The target is 2-amino-4-hydroxy-6-hydroxymethyldihydropteridine pyrophosphokinase, a folate-pathway enzyme from Bacteroidales. The site is chiefly one helix and the loops beside it, faced by a two-helix, 63-residue minibinder.

Target sequence: MKYYLNIGTNLGDRHSNLMRAIALLSAGTGGCQVSSIVQSRAWGFDSPHDFLNVGVALTTSKTARQVLDWIHGIEAQLGSPCHRDAAGHYIDRLVDIDIVYIEQDTATHGRHSRWQQVTIDEPGLTVPHPHLMERPFFLTPLRQLRPATFES

Starting binder, the first parent sequence: SLEERLEVVEKLFEQIVSLYREEYKEKGGTEEGLKELKRKIKKRFKELKEMKELIRKAEEAQQ

Here is the predicted structure of the unmutated complex.
């Protein structure tokens, strides 16, 4: 399947965080594309740091659950200690990697590519991302990566 | 291919350096701004070399 990921960071050396995340994704896959870096303000006057986001497109035979586990491993390696504290509350992390969109080639009998959107609704795994249409830092990078099935 | 995987981090590096150069120009291109620009580029270039080596080692492990 072709996975469309989004890497977000608002802590530490944000450009270093993006470079490291992309290198780990590229090392773990045979086909990786990146969008332009998108800068967005944290909402309101309360956030001390602007977010940087970059979209990543990659192809793998992994399932969406396997990709989710893989990207969680990358987040942990980069110094994101966990998504939640011991009490179950979300905590800040150096990078967030989200699965925002999935499509797959459904070609049969040796036909040329025929792409279809993949929809997943499982505990802890919703694809397309439930806020994709509401968050410009997800939409802008995704549109730059030009999914075959998105807004075609 | 190895070249395609290396190119990904190179493209990201180029985007970052381009942002630094634009910031330098917007701030008037001062001597202090030039020193900071050079320092930032050197830091990113060192990181680029490290990330390329990581990718090369991953490619070798797949062979």
């Amino acid at each position: 399947m072709k996975y469309y990921l989004n890497i977000g960071t608002n802590l530490g050396d944000r450009h270093s965080n993006l470079m490291r995340a992309i290198a780990l994704l590229s090392a773990g896959t045979g086909g990786c594309q990146v969008s332009s870096i998108v800068q967005s303000r944290a909402w309101g006057f309360d956030s001390p740091h602007d977010f940087l986001n970059v979209g990543v497109a990659l192809t793998t035979s992994k399932t969406a659950r396997q990709v989710l586990d893989w990207i969680h491993g990358i987040e942990a390696q980069l110094g994101s200690p966990c998504h939640r504290d011991a009490a179950g509350h979300y905590i800040d992390r150096l990078v967030d990697i989200d699965i925002v969109y999935i499509e797959q080639d459904t070609a049969t009998h040796g036909r040329h590519s025929r792409w279809q959107q993949v929809t997943i609704d499982e505990p802890g795994l919703t694809v397309p991302h439930p806020h994709l249409m509401e968050r410009p830092f997800f939409l802008t990078p995704l549109r730059q990566l030009r999914p075959a099935t998105f807004e075609s | 291919s190895l070249e395609e995987r290396l190119e990904v981090v190179e493209k990201l590096f180029e985007q970052i350096v381009s942002l630094y150069r634009e910031e330098y120009k917007e701030k008037g291109g001062t001597e202090e701004g030039l020193k900071e620009l050079k320092r930032k580029i050197k830091k990113r270039f060192k990181e680029l070399k490290e990330m390329k080596e990581l990718i090369r080692k991953a490619e070798e492990a797949q062979q």

Nothing here is measured in a lab: structures and outcomes alike are computed predictions. All replacements are in the binder.

If the parent sequence acquires Q to I at position 15 and A to W at position 58, which way does predicted binding move? Q15 hydrogen-bonds to the backbone of target S35 and I37; A58 grazes target A27.

Sharply downward. The pose shifts, with I15 against target I22 and V34, and W58 reaching target L24 and I74. The binder's R5 loses its hydrogen bonds, suggesting that the new hydrophobic side chains fit only by displacing the binder.

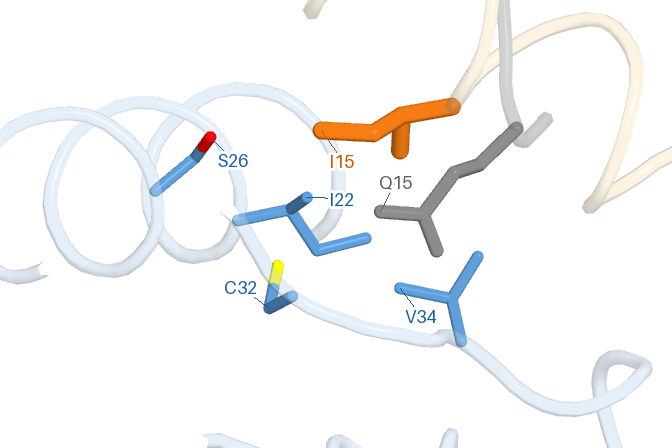
Q to I at position 15 near target I22 and V34, with the old binder laid onto the new pose (old side chain gray, new orange, target residues blue). Throughout, dashed lines are the polar contacts of just the one model drawn; the text follows the consensus of the predictions, so the two can differ.

Is F to I at position 13, with I to V at position 55, a predicted upgrade or downgrade? F13 brushes target M19, and I55 rests on target A23.

A downgrade. I13 meets target M19 and V55 adds target A27, but the binder's R5 loses its hydrogen bond to target T29. Smaller side chains may seat the helices differently.

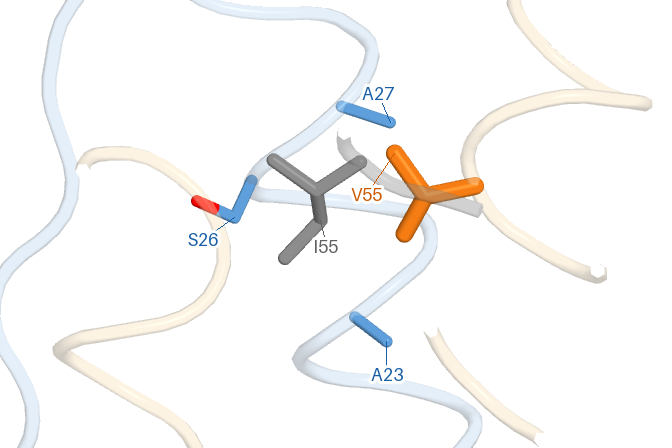
I to V at position 55, with target A23, S26 and A27.

Is E to R at position 4, with L to E at position 54, worth pursuing? E4 skims target G30, while L54 lies against target L24.

No, it is predicted to bind far worse. R4 remains peripheral, and E54 loses hold of the target. A charge facing a leucine is the likelier culprit, though neither replacement is tested alone.

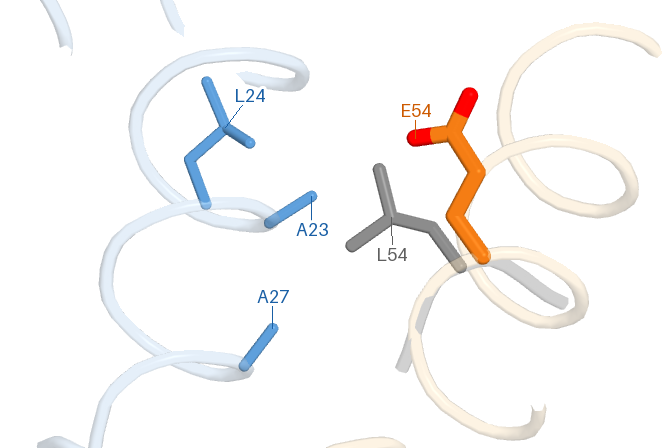
L to E at position 54, with target A23, L24 and A27.

Do R to Y at position 5 and R to N at position 44 leave predicted affinity intact? R5 hydrogen-bonds to target S26 and T29; R44 forms a salt bridge with target D13 and touches target H15.

No, it drops steeply. With no reliable pose, there are no new contacts to interpret. Disturbing both ends of the site together may be too much.

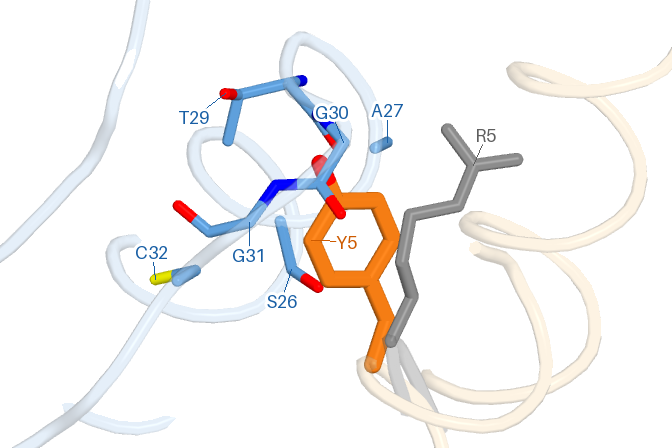
R to Y at position 5 near target S26, T29 and G30, with the variant laid onto the earlier design's pose.

How does predicted binding change with R to M at position 44 and I to L at position 55? R44 contacts target D13 and H15, and I55 contacts target A23.

It holds about steady. M44 keeps target H15 but gives up the salt bridge, and L55 moves to target S26 and A27. New salt bridges from the binder's E47 and E50 to target R20 may compensate.

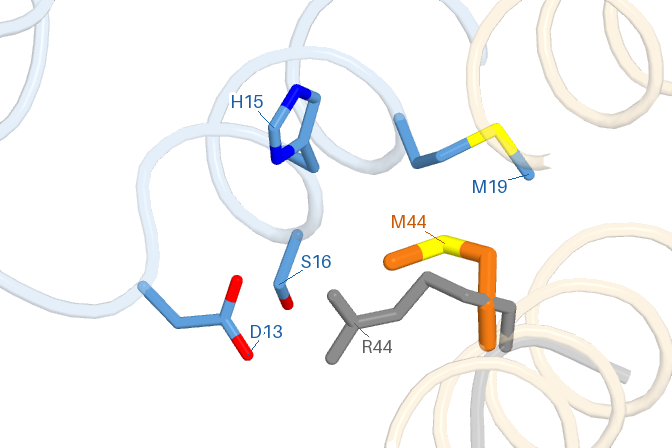
R to M at position 44, with target D13, H15 and S16.

Which is predicted to bind more strongly, the parent sequence or a variant with Q to G at position 15 and E to D at position 47? Q15 bonds to the target's loop backbone; E47 hydrogen-bonds to target S16, near the like-charged target D13.

They look equivalent. G15 makes no lasting contact, and D47 leans on target S16 and M19 without the hydrogen bond. The lost bonds appear dispensable in this combination.

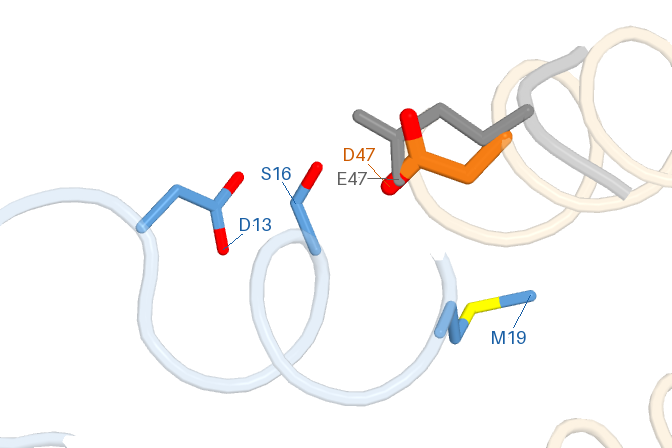
E to D at position 47, with target D13, S16 and M19.

Where would R to Y at position 5 and L to F at position 12 take predicted binding? R5 holds target S26 and T29; L12 nestles among target L18, M19, I22 and I37.

Downward. Y5 keeps the bond to target T29 but loses the one to S26. F12 adds target V34, while the binder's V9 leaves target I22, so the ring may crowd a patch that leucine already fills.

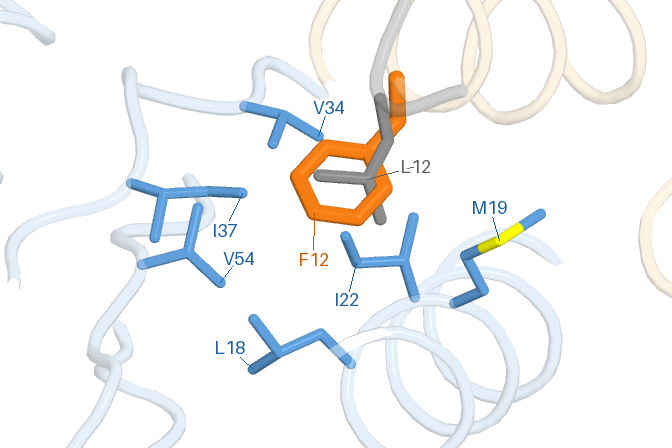
L to F at position 12, with target L18, M19, I22, V34 and I37.

Does the model see an upgrade or a downgrade in V to A at position 8 with A to Q at position 58? V8 touches target C32 and V34, and A58 just reaches target A27.

Neither; it is a sideways move. A8 keeps only target C32, and Q58 settles on target A27. Position 8 seems to need little bulk.

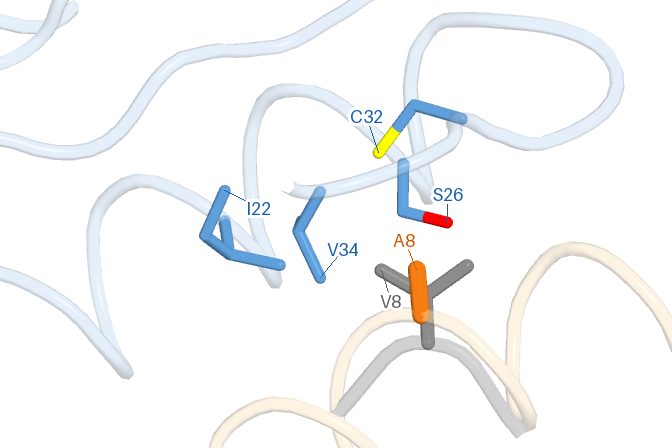
V to A at position 8, with target C32 and V34.

Is Q to F at position 15, with A to E at position 58, worth pursuing? Q15 hydrogen-bonds to target S35 and I37; A58 hardly meets target A27.

No, predicted binding is much weaker. F15 lies on target S36 and I37, and E58 on target A27. Since glycine is tolerated at 15, covering polar backbone with a large hydrophobe may cost more than losing the bonds, although E58 could contribute.

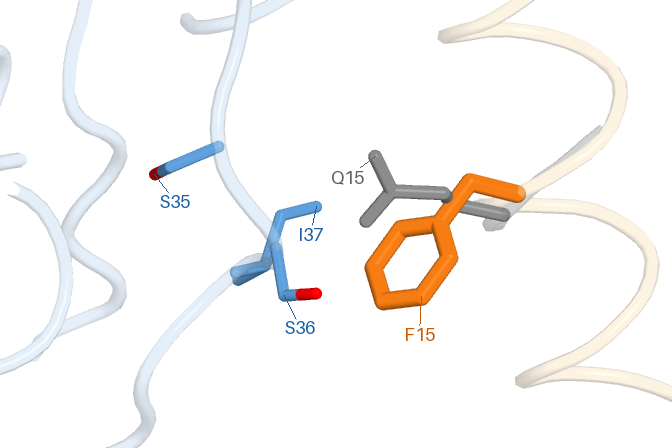
Q to F at position 15, with target S35, S36 and I37.

Does predicted affinity survive R to H at position 44 with E to D at position 47? R44 pairs with target D13, and E47 bonds to target S16.

No, it drops. H44 touches target H15 and S16 but no longer holds D13, while D47 keeps its bond and gains a salt bridge to target R20. D47 is tolerated earlier, so suspicion falls on histidine, perhaps too short here.

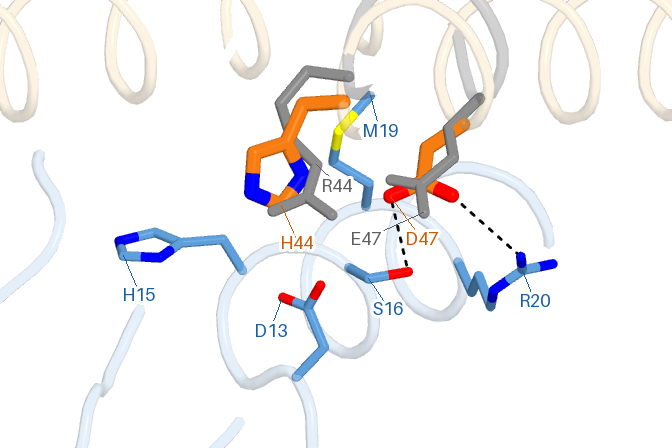
R to H at position 44 and E to D at position 47, with target D13, H15, S16 and R20.

In which direction do Q to N at position 15 and E to N at position 47 send predicted binding? Q15 hydrogen-bonds to target S35 and I37, and E47 to target S16.

It deteriorates. N15 scarcely reaches the loop, and N47 touches target S16 and M19 without hydrogen bonding. The glycine and aspartate variant loses the same bonds harmlessly, so these losses alone do not explain the result.

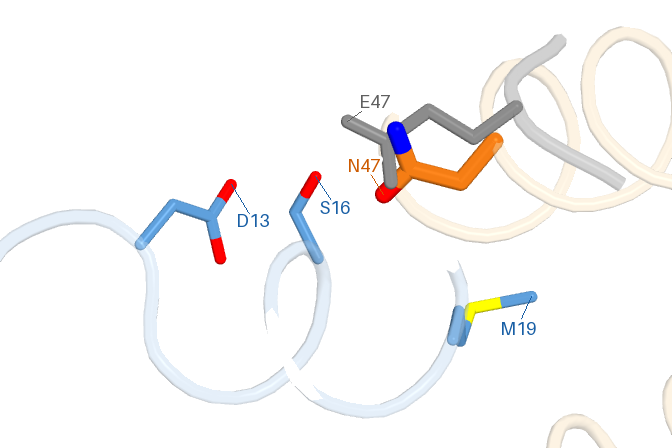
E to N at position 47, with target D13, S16 and M19.

How does E to K at position 4, with L to M at position 19, rank against the parent sequence? E4 grazes target G30, and L19 grazes target H15.

The variant is predicted to bind more strongly and becomes the parent sequence. K4 stays marginal, while the binder's new M19 reaches target I37. Flexible methionine plausibly extends the hydrophobic interface, though the two replacements share the credit.

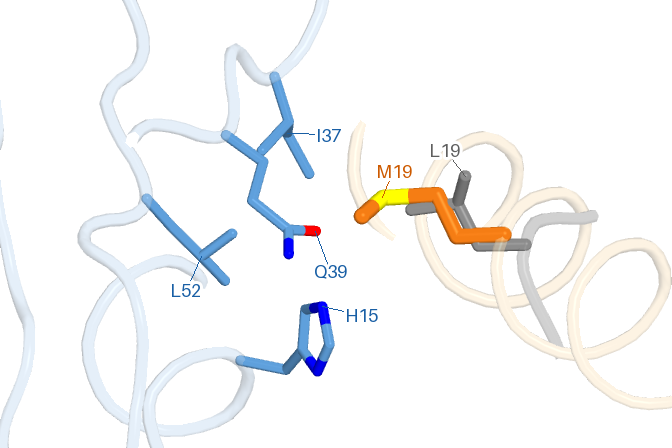
L to M at position 19, with target H15, I37, Q39 and L52.

If this parent sequence acquires L to V at position 48 and Q to P at position 62, which way does predicted binding move? L48 rests on target M19; Q62 brushes target A27.

Downward. V48 still touches target M19, P62 has no stable contact, and the binder's V9 slips off target I22. Valine may fill the space less well, or proline may fray the helix end.

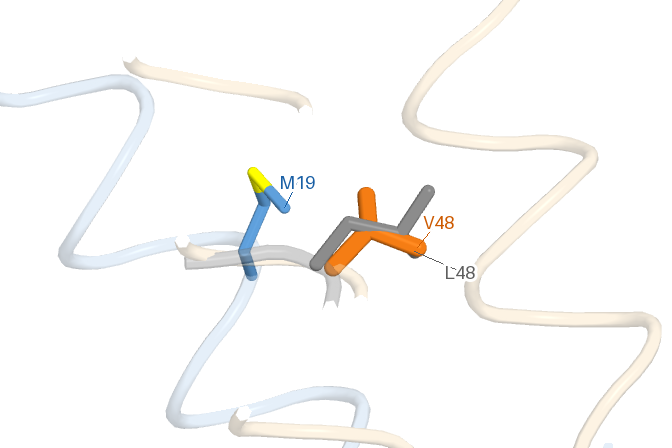
L to V at position 48, with target M19.

Is R to H at position 5, with I to H at position 16, a predicted upgrade or downgrade? R5 bonds to target S26 and T29; I16 sits against target H15, M19 and I37.

A large downgrade, with no dependable pose. A polar ring probably suits the largely hydrophobic surroundings of position 16 poorly, but H5 may also be responsible.

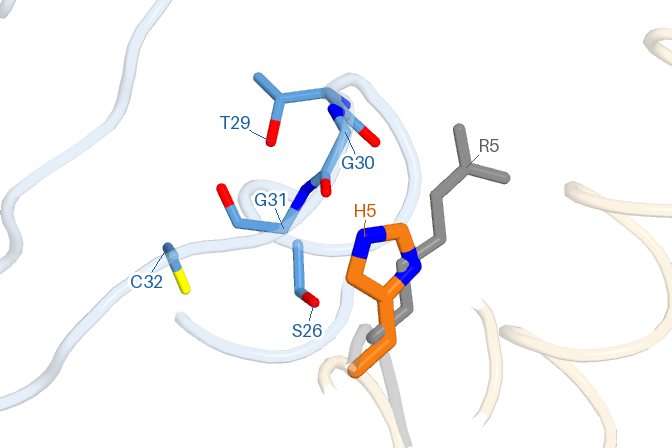
R to H at position 5, with target S26, T29 and G30.

Is V to P at position 8, with R to Y at position 44, worth pursuing? V8 touches target I22, C32 and V34; R44 pairs with target D13 and touches target H15.

Yes, it is predicted to bind better and becomes the parent sequence. P8 keeps only target C32. Y44 hydrogen-bonds to target D13 and lies against both it and H15. Tyrosine's combination of hydroxyl and broad ring may explain the gain, though proline's share is unknown.

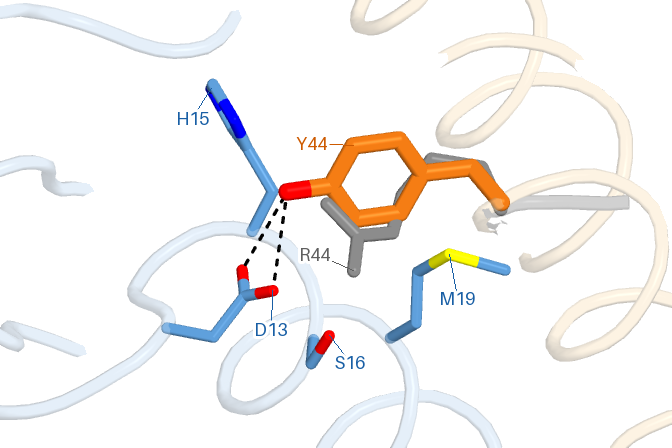
R to Y at position 44, with target D13, H15 and S16.

Do R to Q at position 5 and L to V at position 54 leave predicted affinity intact? R5 now has a backbone hydrogen bond with target S26 and touches target G30; L54 touches target L24.

Yes, essentially. Q5 preserves those contacts, suggesting that the charge is unnecessary. V54 only skims target L24, so close packing there seems optional.

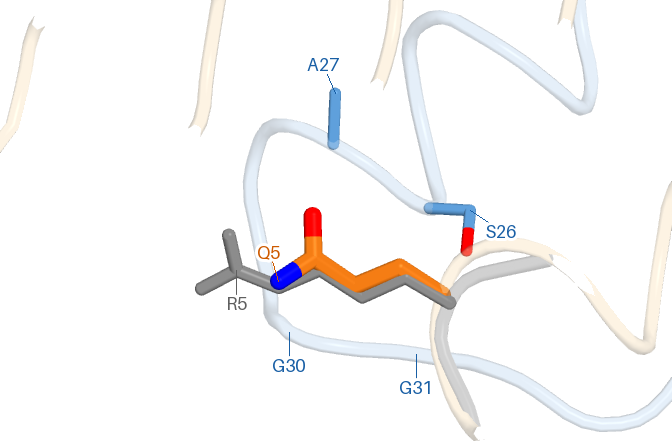
R to Q at position 5, with target S26 and G30.

What happens to predicted binding with R to Q at position 5 and S to E at position 18? R5 contacts target S26 and G30, while S18 has no regular partner.

There is little change. Q5 again stands in for arginine, and E18 stays clear of the target, where its charge probably matters little.

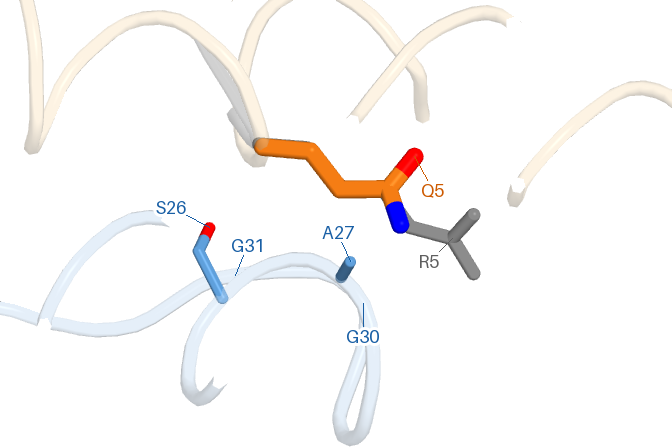
R to Q at position 5, beside target S26, A27, G30 and G31.

Which does the model favor, the parent sequence or a variant with F to R at position 45 and L to V at position 54? F45 lies outside the interface, and L54 meets target L24.

Neither. R45 also stays off the target, and V54 again just brushes target L24. These positions apparently tolerate both replacements.

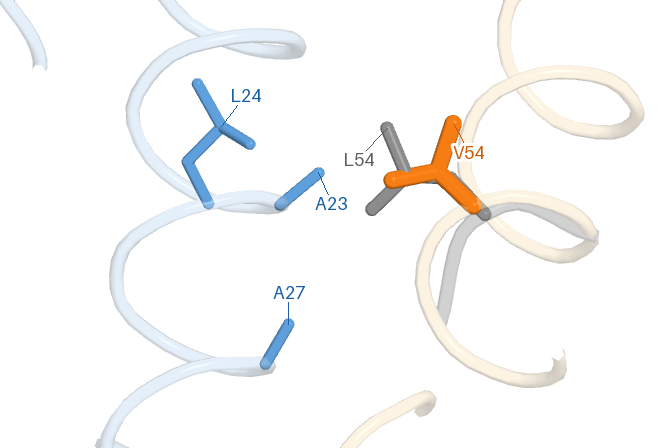
L to V at position 54, with target A23, L24 and A27.

The best design overall carries E to K at position 4, V to P at position 8, L to M at position 19 and R to Y at position 44. Its modelled interface is confident, and it is predicted to bind far better than the starting binder.

Final sequence: SLEKRLEPVEKLFEQIVSMYREEYKEKGGTEEGLKELKRKIKKYFKELKEMKELIRKAEEAQQ

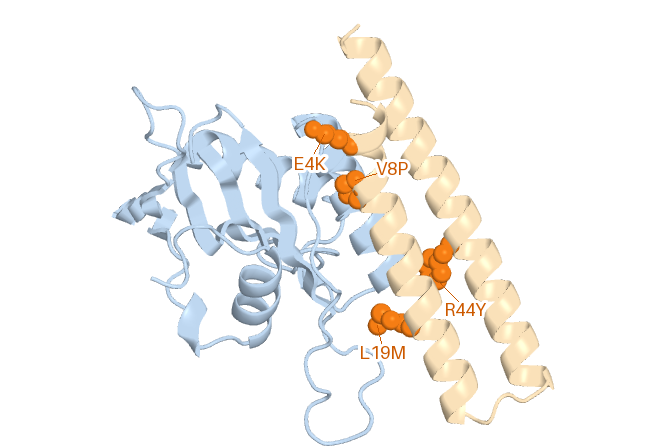
The final complex, with the target pale blue, the binder pale orange and side chains that differ from the start as orange spheres.

What does this target want from a binder? With the caution that replacements come in pairs, the predictions favor a nonpolar core of binder V9, L12, I16, L48, M51 and I55 over the patch formed by target L18, M19, I22, A23 and I37, extended by methionine at binder position 19. At one end, they favor binder Y44, alongside Y20 and K43, against target D13 and H15. At the other, arginine or glutamine suits position 5 beside target S26, and position 8 can be small. Glutamine or glycine is acceptable at 15, and an acidic residue at 47.

The predictions argue against large hydrophobes at binder position 15, rings at 5 and 12, histidine at 16, histidine or asparagine at 44, and glutamate at 54 facing target L24.